User: The target is a bacterial recombinase domain-containing protein.
Target sequence: MKLPYGYVLAGEEIIVHEGKADVVRSIFEYYLVGASLGKIVDMLFAKSIPSPTGNPKWTRAAVDKLLTNKKYIPIVGMKVYLDTQFEKGHRCNVDYDKAGHPRKSTRYQSSSIEME
Starting nanobody, numbered sequentially: QVQLVESGGGLVQPGGSLRLSCAASGSGIKILLIGWYRQAPGEQRESVASMDYRGSTWYADSVKGRFTISRDNAKNTVALQMNSLKPEDTAVYYCHAFIVSARRLNEYWGQGTQVTVSS

In silico complex, binder last:
Amino acid sequence: MKLPYGYVLAGEEIIVHEGKADVVRSIFEYYLVGASLGKIVDMLFAKSIPSPTGNPKWTRAAVDKLLTNKKYIPIVGMKVYLDTQFEKGHRCNVDYDKAGHPRKSTRYQSSSIEME
Amino acid sequence: QVQLVESGGGLVQPGGSLRLSCAASGSGIKILLIGWYRQAPGEQRESVASMDYRGSTWYADSVKGRFTISRDNAKNTVALQMNSLKPEDTAVYYCHAFIVSARRLNEYWGQGTQVTVSS
Repeated sequence: MKLPYGYVLAGEEIIVHEGKADVVRSIFEYYLVGASLGKIVDMLFAKSIPSPTGNPKWTRAAVDKLLTNKKYIPIVGMKVYLDTQFEKGHRCNVDYDKAGHPRKSTRYQSSSIEME
Repeated sequence: QVQLVESGGGLVQPGGSLRLSCAASGSGIKILLIGWYRQAPGEQRESVASMDYRGSTWYADSVKGRFTISRDNAKNTVALQMNSLKPEDTAVYYCHAFIVSARRLNEYWGQGTQVTVSS
């Protein structure tokens, strides 16, 4: 059994490792302010934060998997999680609903993009 | 082994109130997040309210100011007080939680309880 990054065993109990939870929160925050997956990987490497498997550098796939994992809702909160799914849909030309499920959006992509 | 049991749904007139309750059962459980989703006919399921392990609450914009989530830690229960109900609040409401038990962190859903707001 493998725990998601940010959760650790303390004896017989799973607990939130707050240091790693802060890393998780930062990954979501970077994404929501517009950073690419590659940029997030570079920022984690610059901060000497190893991947969940111990590699010096995260993969883009590992960051992407983290951003979609519902098990992070307790750490980042429902608003951040839902906003992230919505942003991922915008980057992939797919809208996500308030529960994080995909929906159709292609007809109005250019007109629905944020005005300054 | 872990189960979520909802209660408190029903039929109410617009402007009325209902209180939903959800009890989490099982030995040695720790609730990291608990709350409510709802699904109206022909619509996708949406999150309504949640409370995390630090006591922080979140509400969907459509229910802010009208709904209040609270918990009783002694009984592992959470309640959703729903005031000023509107016809658009009509839905099946599901209790939802992330629970740690037996070295596992899993997502759990209740069976759902119907809330109908109708003249």

Reply: All structures and outcomes here are computed, and none comes from a binding measurement.

User: What does R103H do in the nanobody's CDR3?

Reply: It is predicted to be tolerated, scoring about level with the start, which remains the current lead. Arg103 lies against the target's Leu9 and Glu12 and forms a salt bridge with the latter. Histidine touches both and hydrogen-bonds to the Glu12 backbone, which may compensate for the lost charge pair.

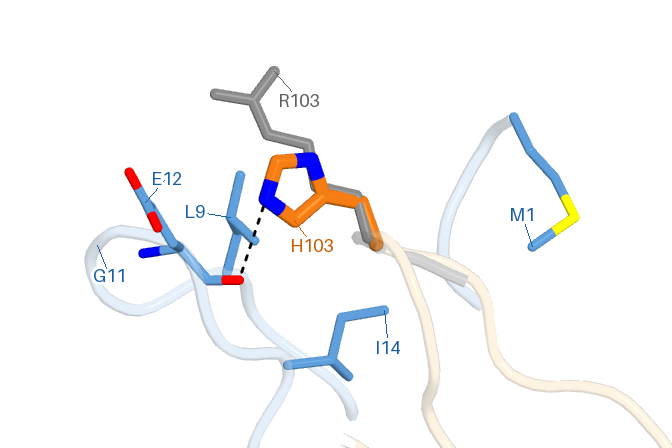
R103H near the target's Leu9 and Glu12, with the old side chain gray, the new one orange and target residues blue. Dashes in these pictures mark polar contacts in a single prediction; only those that persist from model to model count as bonds in the text.

User: And Y53F, in CDR2?

Reply: This candidate scores far below the current lead. Tyr53 rests on the target's Val16 and hydrogen-bonds to Glu18. Phenylalanine lacks the hydroxyl, so it may leave that carboxylate unsatisfied, though no reliable pose emerges to check this.

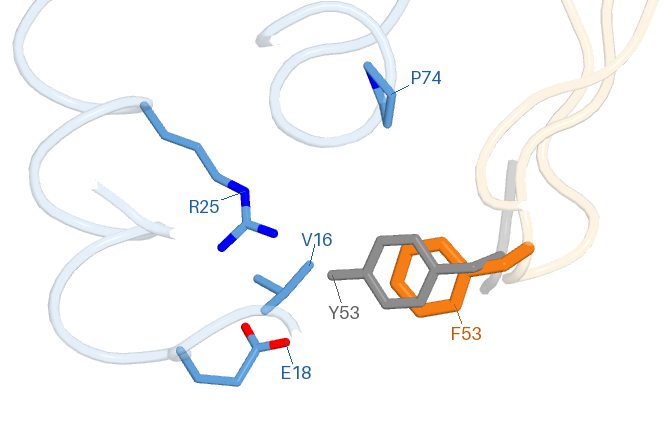
Y53F with target residues Val16, Glu18 and Arg25.

User: How does L105D fare in CDR3?

Reply: It is predicted to impair binding severely. Leu105 nestles against the target's Tyr7 and Lys71, with a backbone hydrogen bond to the lysine. The variant's placement is uncertain, but burying a short, charged aspartate there is probably costly.

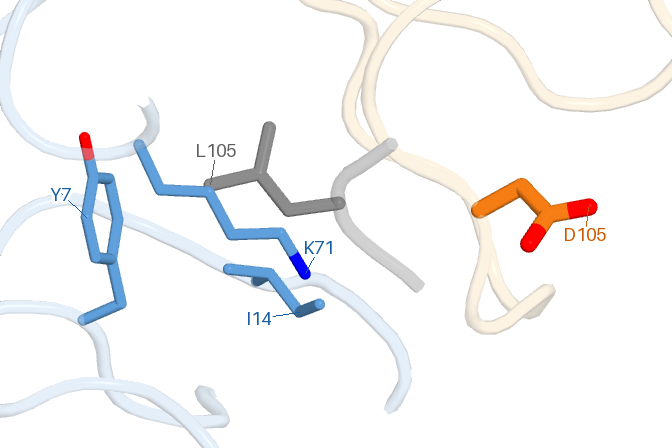
L105D laid onto the earlier design's pose, beside the target's Tyr7 and Lys71.

User: What about L33R+R103S?

Reply: The pair is predicted to be highly damaging, and the complex cannot be modelled with confidence. Leu33 in CDR1 covers the target's Ile73 and Pro74, a nonpolar surface that seems ill suited to arginine. Serine cannot keep the salt bridge to the target's Glu12 either, so the blame cannot be assigned.

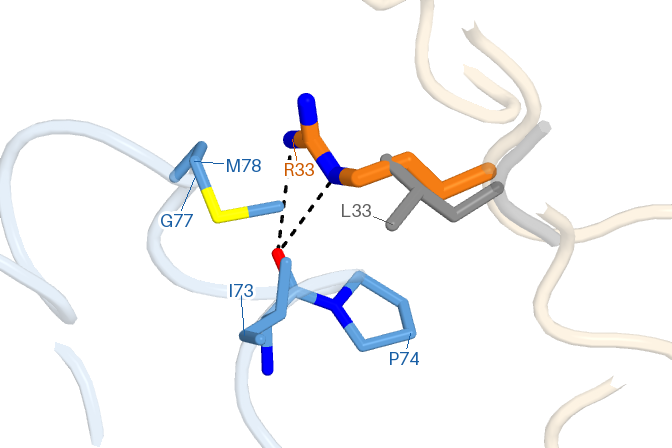
L33R beside the target's Ile73 and Pro74.

User: What happens with L32I in CDR1?

Reply: The candidate is predicted to bind much more weakly. Leu32 fits against the target's Tyr7 and Pro74. Isoleucine is similarly hydrophobic but branches nearer the backbone, so shape may matter here. Without a dependable pose, that remains an inference.

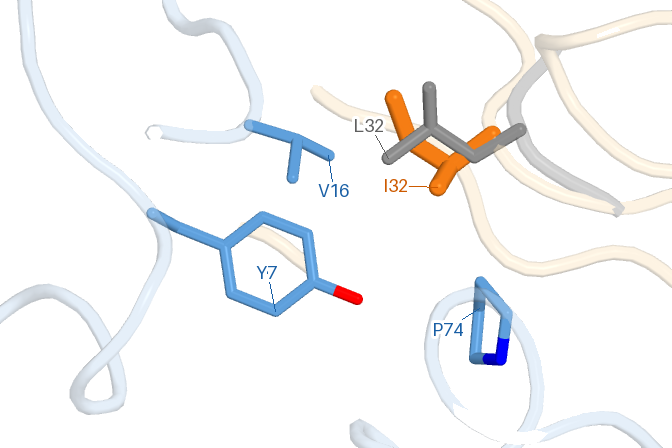
L32I with target residues Tyr7 and Pro74.

User: And R104E, in CDR3?

Reply: It is predicted to improve binding, and becomes the current lead. Arg104 leans on the target's Met1, whereas glutamate only grazes Met1 and Ile14. The contacts do not explain the gain, though reducing the loop's positive charge might contribute.

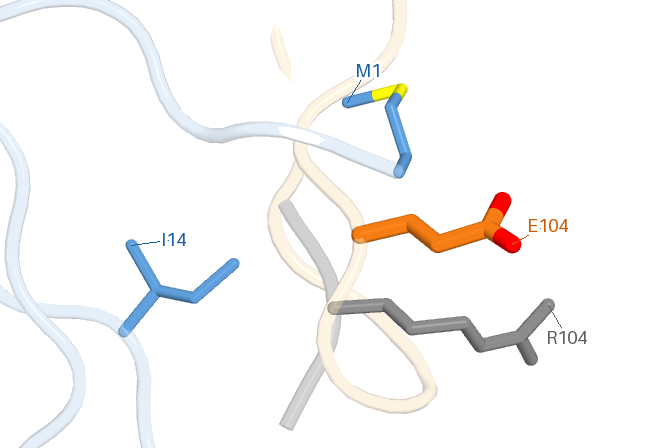
R104E near the target's Met1 and Ile14.

User: How does R103S+L105I compare?

Reply: It scores below the current lead. Ser103 gives up the target's Leu9 and the Glu12 salt bridge, touching Met1 instead. Ile105 keeps leucine's contacts with the target's Tyr7 and Lys71 and adds Ile14. The lost bridge is a plausible cause, but neither substitution is isolated.

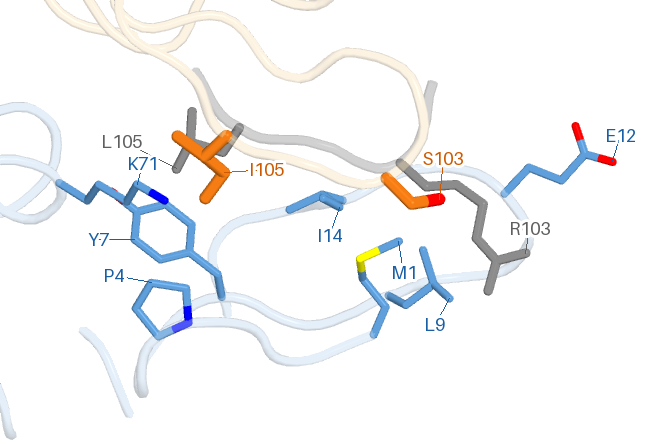
R103S+L105I with the target's Met1, Tyr7, Glu12, Ile14 and Lys71.

User: What does L105Q do?

Reply: Glutamine is predicted to impair binding. It preserves the contacts with the target's Tyr7 and Lys71 and even adds a hydrogen bond to the Lys71 backbone. Elsewhere, however, the nanobody's Tyr53 loses the target's Pro74, and its Trp58 loses Leu82. An extra polar bond apparently does not replace leucine's nonpolar fit.

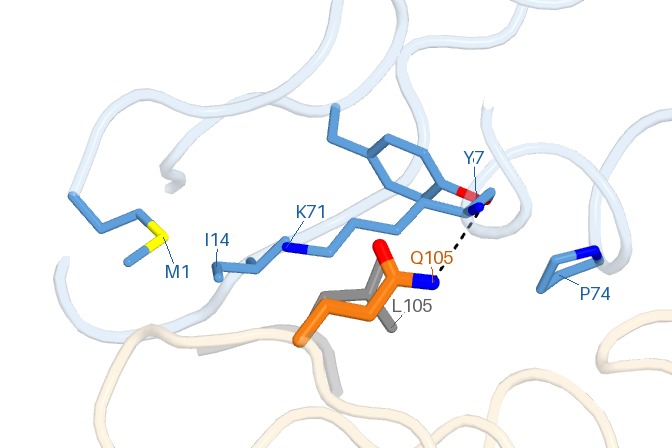
L105Q beside the target's Tyr7 and Lys71.

User: And R103G?

Reply: This candidate is predicted to bind more weakly. With no side chain, Gly103 loses the packing against the target's Leu9 and the bridge to Glu12, merely brushing Glu12 and Ile14. The nanobody's Glu107 also loses its salt bridge to the target's Lys70, so the effect may spread along the loop.

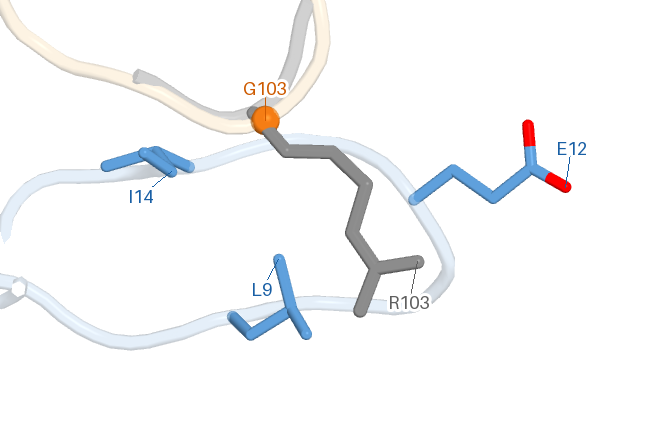
R103G near the target's Leu9, Glu12 and Ile14.

User: What about Y53N+L105I?

Reply: Together they score far below the current lead. There, Tyr53 contacts the target's Val16 and Pro74 and hydrogen-bonds to Glu18 and Arg25, while the shorter asparagine holds on to nothing consistently. Ile105 keeps the backbone bond to the target's Lys71 but packs against Tyr7 and Ile14 instead of Tyr7 and Lys71. The nanobody's Lys30 also loses its bridge to the target's Glu13. Either substitution could contribute.

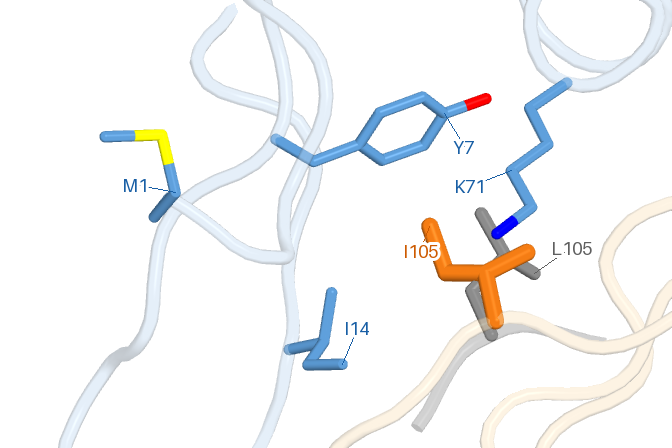
L105I with target residues Tyr7, Ile14 and Lys71.

User: How does Y53P fare?

Reply: It is predicted to be damaging. Proline makes no lasting target contact, forfeiting tyrosine's packing and hydrogen bonds. The nanobody's Leu32 and Tyr37 also slip off the target's Tyr7 and Met78, respectively. Tyrosine seems to suit this spot, though the contacts do not explain why proline costs less than phenylalanine did on the starting design.

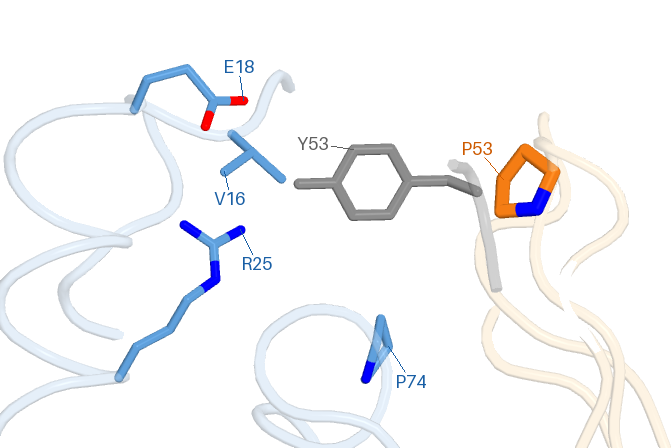
Y53P with the target's Val16, Glu18, Arg25 and Pro74.

User: And K30R+L32M, both in CDR1?

Reply: The pair is predicted to impair binding. Arg30 keeps the positive charge but not lysine's salt bridge to the target's Glu13, only skimming Ile14 and Ile15. Met32 retains the target's Pro74 but loses Tyr7, and the nanobody's Phe98 loses the target's Ile73. Similar chemistry need not preserve geometry, although the two effects cannot be separated.

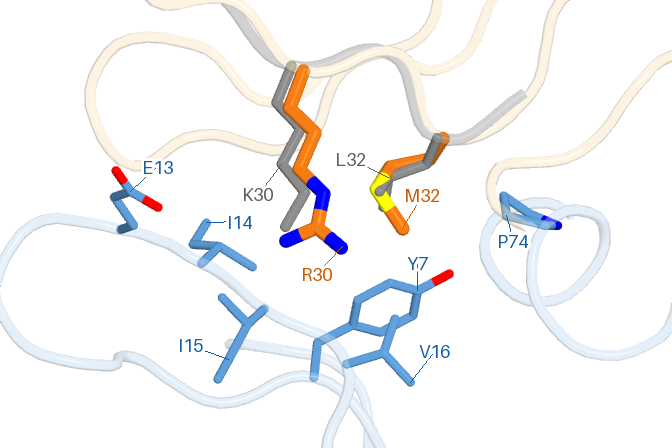
K30R+L32M near the target's Tyr7, Glu13, Ile14, Ile15 and Pro74.

User: What does L32Y+F98P do?

Reply: It scores far below the current lead, with no trustworthy pose. Phe98 in CDR3 spans the target's Lys70, Lys71, Ile73 and Pro74. Proline removes that broad ring and constrains the backbone, while tyrosine may crowd Leu32's place against the target's Tyr7 and Pro74. Either could be responsible.

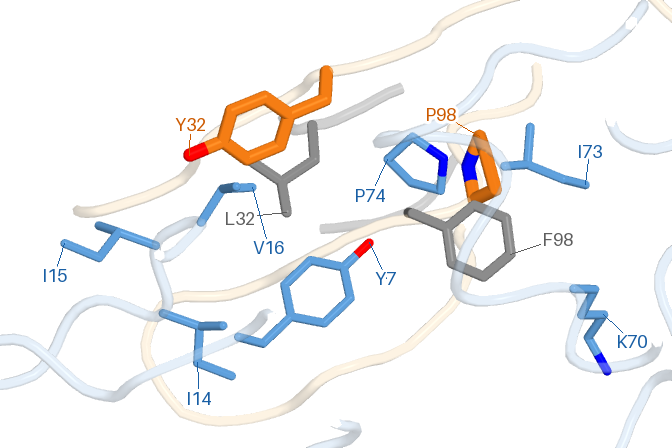
L32Y+F98P with the target's Tyr7, Lys70, Ile73 and Pro74.

User: What about W58Y+R103G?

Reply: This candidate is predicted to bind more tightly, and both substitutions enter the current lead. In CDR2, Trp58 lies on the target's helical Met78, Lys79 and Leu82, and tyrosine keeps the first two. Gly103 gives up the target's Leu9 and Glu12 and only brushes Ile14. Since R103G alone scores below the same lead, the gain probably comes from W58Y or the combination. The contacts do not show why.

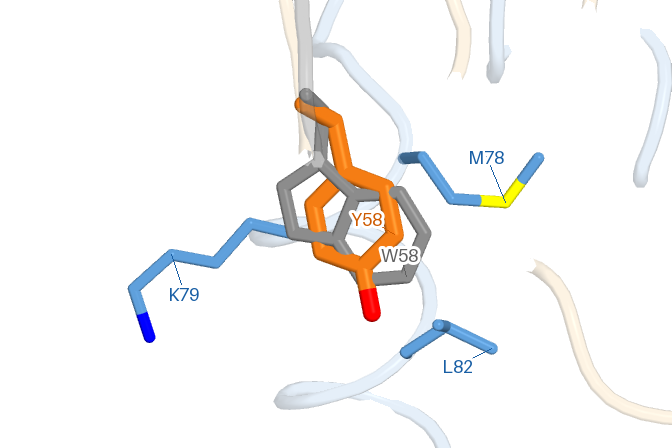
W58Y against the target's Met78, Lys79 and Leu82.

User: And K30L?

Reply: It is predicted to be severely damaging. Leucine cannot form Lys30's salt bridge with the target's Glu13, and offers only a glancing contact with Ile14. This single substitution suggests that the charge pair matters.

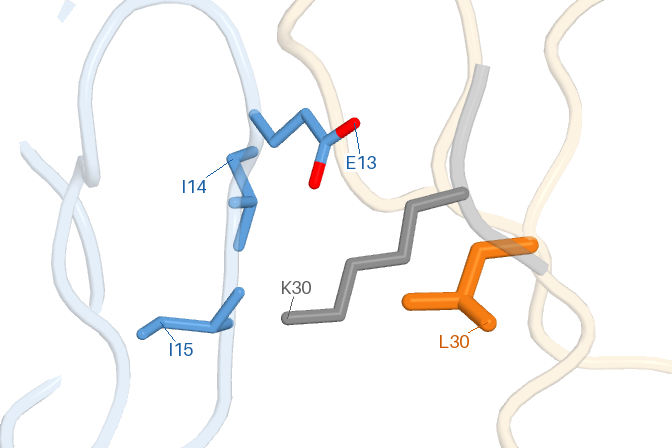
K30L near the target's Glu13 and Ile14.

User: How does Y58G compare?

Reply: The candidate is predicted to bind far more weakly. Glycine leaves the target's Met78 and Lys79 without the ring, and the pose shifts. The nanobody's Ser47, Tyr53 and Phe98 lose the target's Met78, Pro74 and Lys71, respectively. An aromatic side chain here appears to steady the whole interface.

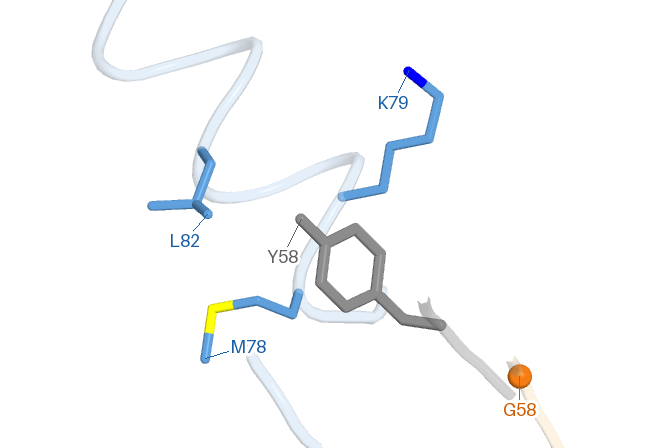
Y58G with target residues Met78, Lys79 and Leu82.

User: What happens with R54E+E104I?

Reply: The combination is predicted to impair binding greatly. Arg54 in CDR2 sits near the target's like-charged Arg25, but glutamate just trades that for a like-charge approach to Glu18. Ile104 packs against the target's Met1, where glutamate made little contact, and the nanobody's Tyr53 loses the target's Arg25 and Pro74. Repulsion may unsettle CDR2, though removing Glu104 could also hurt.

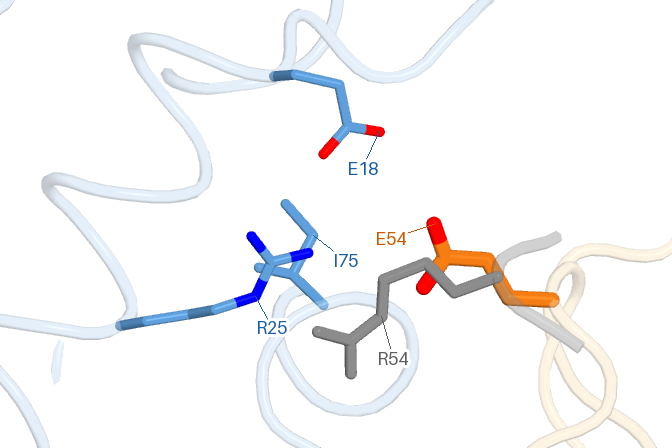
R54E near the target's Glu18 and Arg25.

User: And D52N, in CDR2?

Reply: It is predicted to be advantageous, and joins the current lead. Asp52 hardly reaches the target's Pro74, whereas asparagine packs against it and hydrogen-bonds to its backbone. The amide can donate a hydrogen to the carbonyl, which a charged aspartate cannot, and this likely explains the gain. The nanobody's Arg54 also gains a salt bridge to the target's Glu18, and its Tyr58 reaches Leu82.

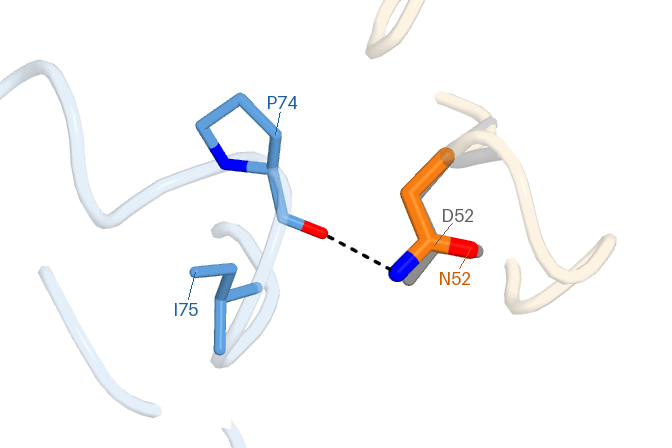
D52N beside the target's Pro74, with the old binder laid onto the new pose.

User: What does L33D do?

Reply: It scores far below the current lead. Aspartate still touches the target's Pro74 but loses leucine's contact with Ile73. Placing a charge against this hydrophobic patch is probably unfavorable.

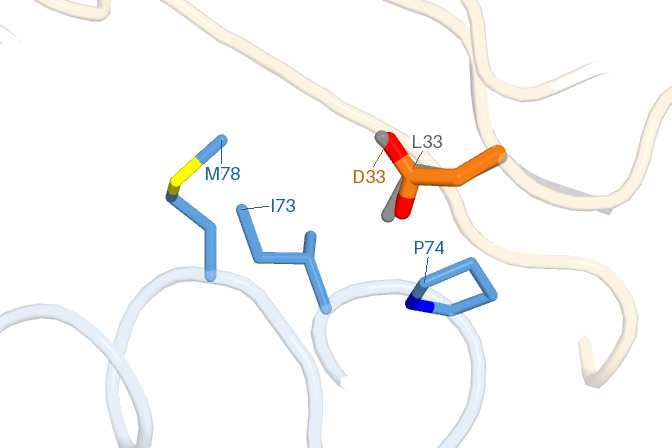
L33D with the target's Ile73 and Pro74.

User: Which design is best overall?

Reply: The one carrying D52N+W58Y+R103G+R104E. It scores far above the start, and its interface is predicted with confidence.
Final sequence: QVQLVESGGGLVQPGGSLRLSCAASGSGIKILLIGWYRQAPGEQRESVASMNYRGSTYYADSVKGRFTISRDNAKNTVALQMNSLKPEDTAVYYCHAFIVSAGELNEYWGQGTQVTVSS

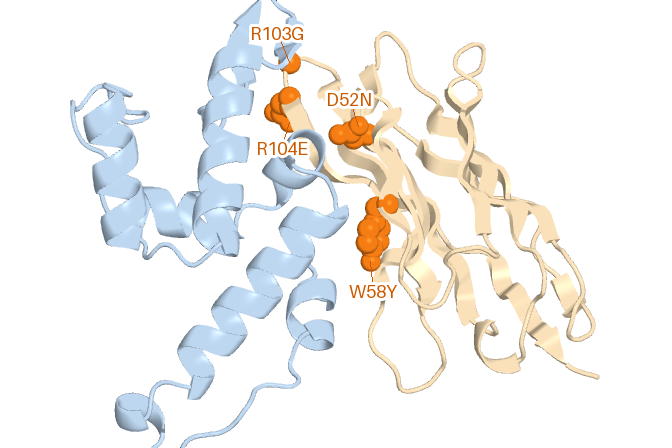
The final complex, with the target pale blue, the binder pale orange and side chains that differ from the start as orange spheres.

User: What does this target want from a binder?

Reply: The predictions favor well-fitted nonpolar side chains over the target's Tyr7 and its Lys70 to Pro74 stretch, supplied by the nanobody's Leu32, Leu33, Phe98 and Leu105. They also favor an aromatic ring at nanobody position 58 against the target's Met78, Lys79 and Leu82, with tyrosine in the best design.

Around that core, they favor specific polar partners: Lys30 for the target's Glu13, Asn52 for its Pro74 backbone, and Tyr53 for its Glu18 and Arg25. Arg54 also pairs with the target's Glu18, despite Arg25 nearby. Nanobody positions 103 and 104 need little direct contact: glutamate is preferred at 104, while glycine at 103 comes out ahead only alongside W58Y.

On the nanobody, the predictions argue against charge at 33 or 105, a polar replacement for Leu105, reshaping Leu32, losing Lys30's salt bridge, and removing Tyr53's hydroxyl or the ring at 58.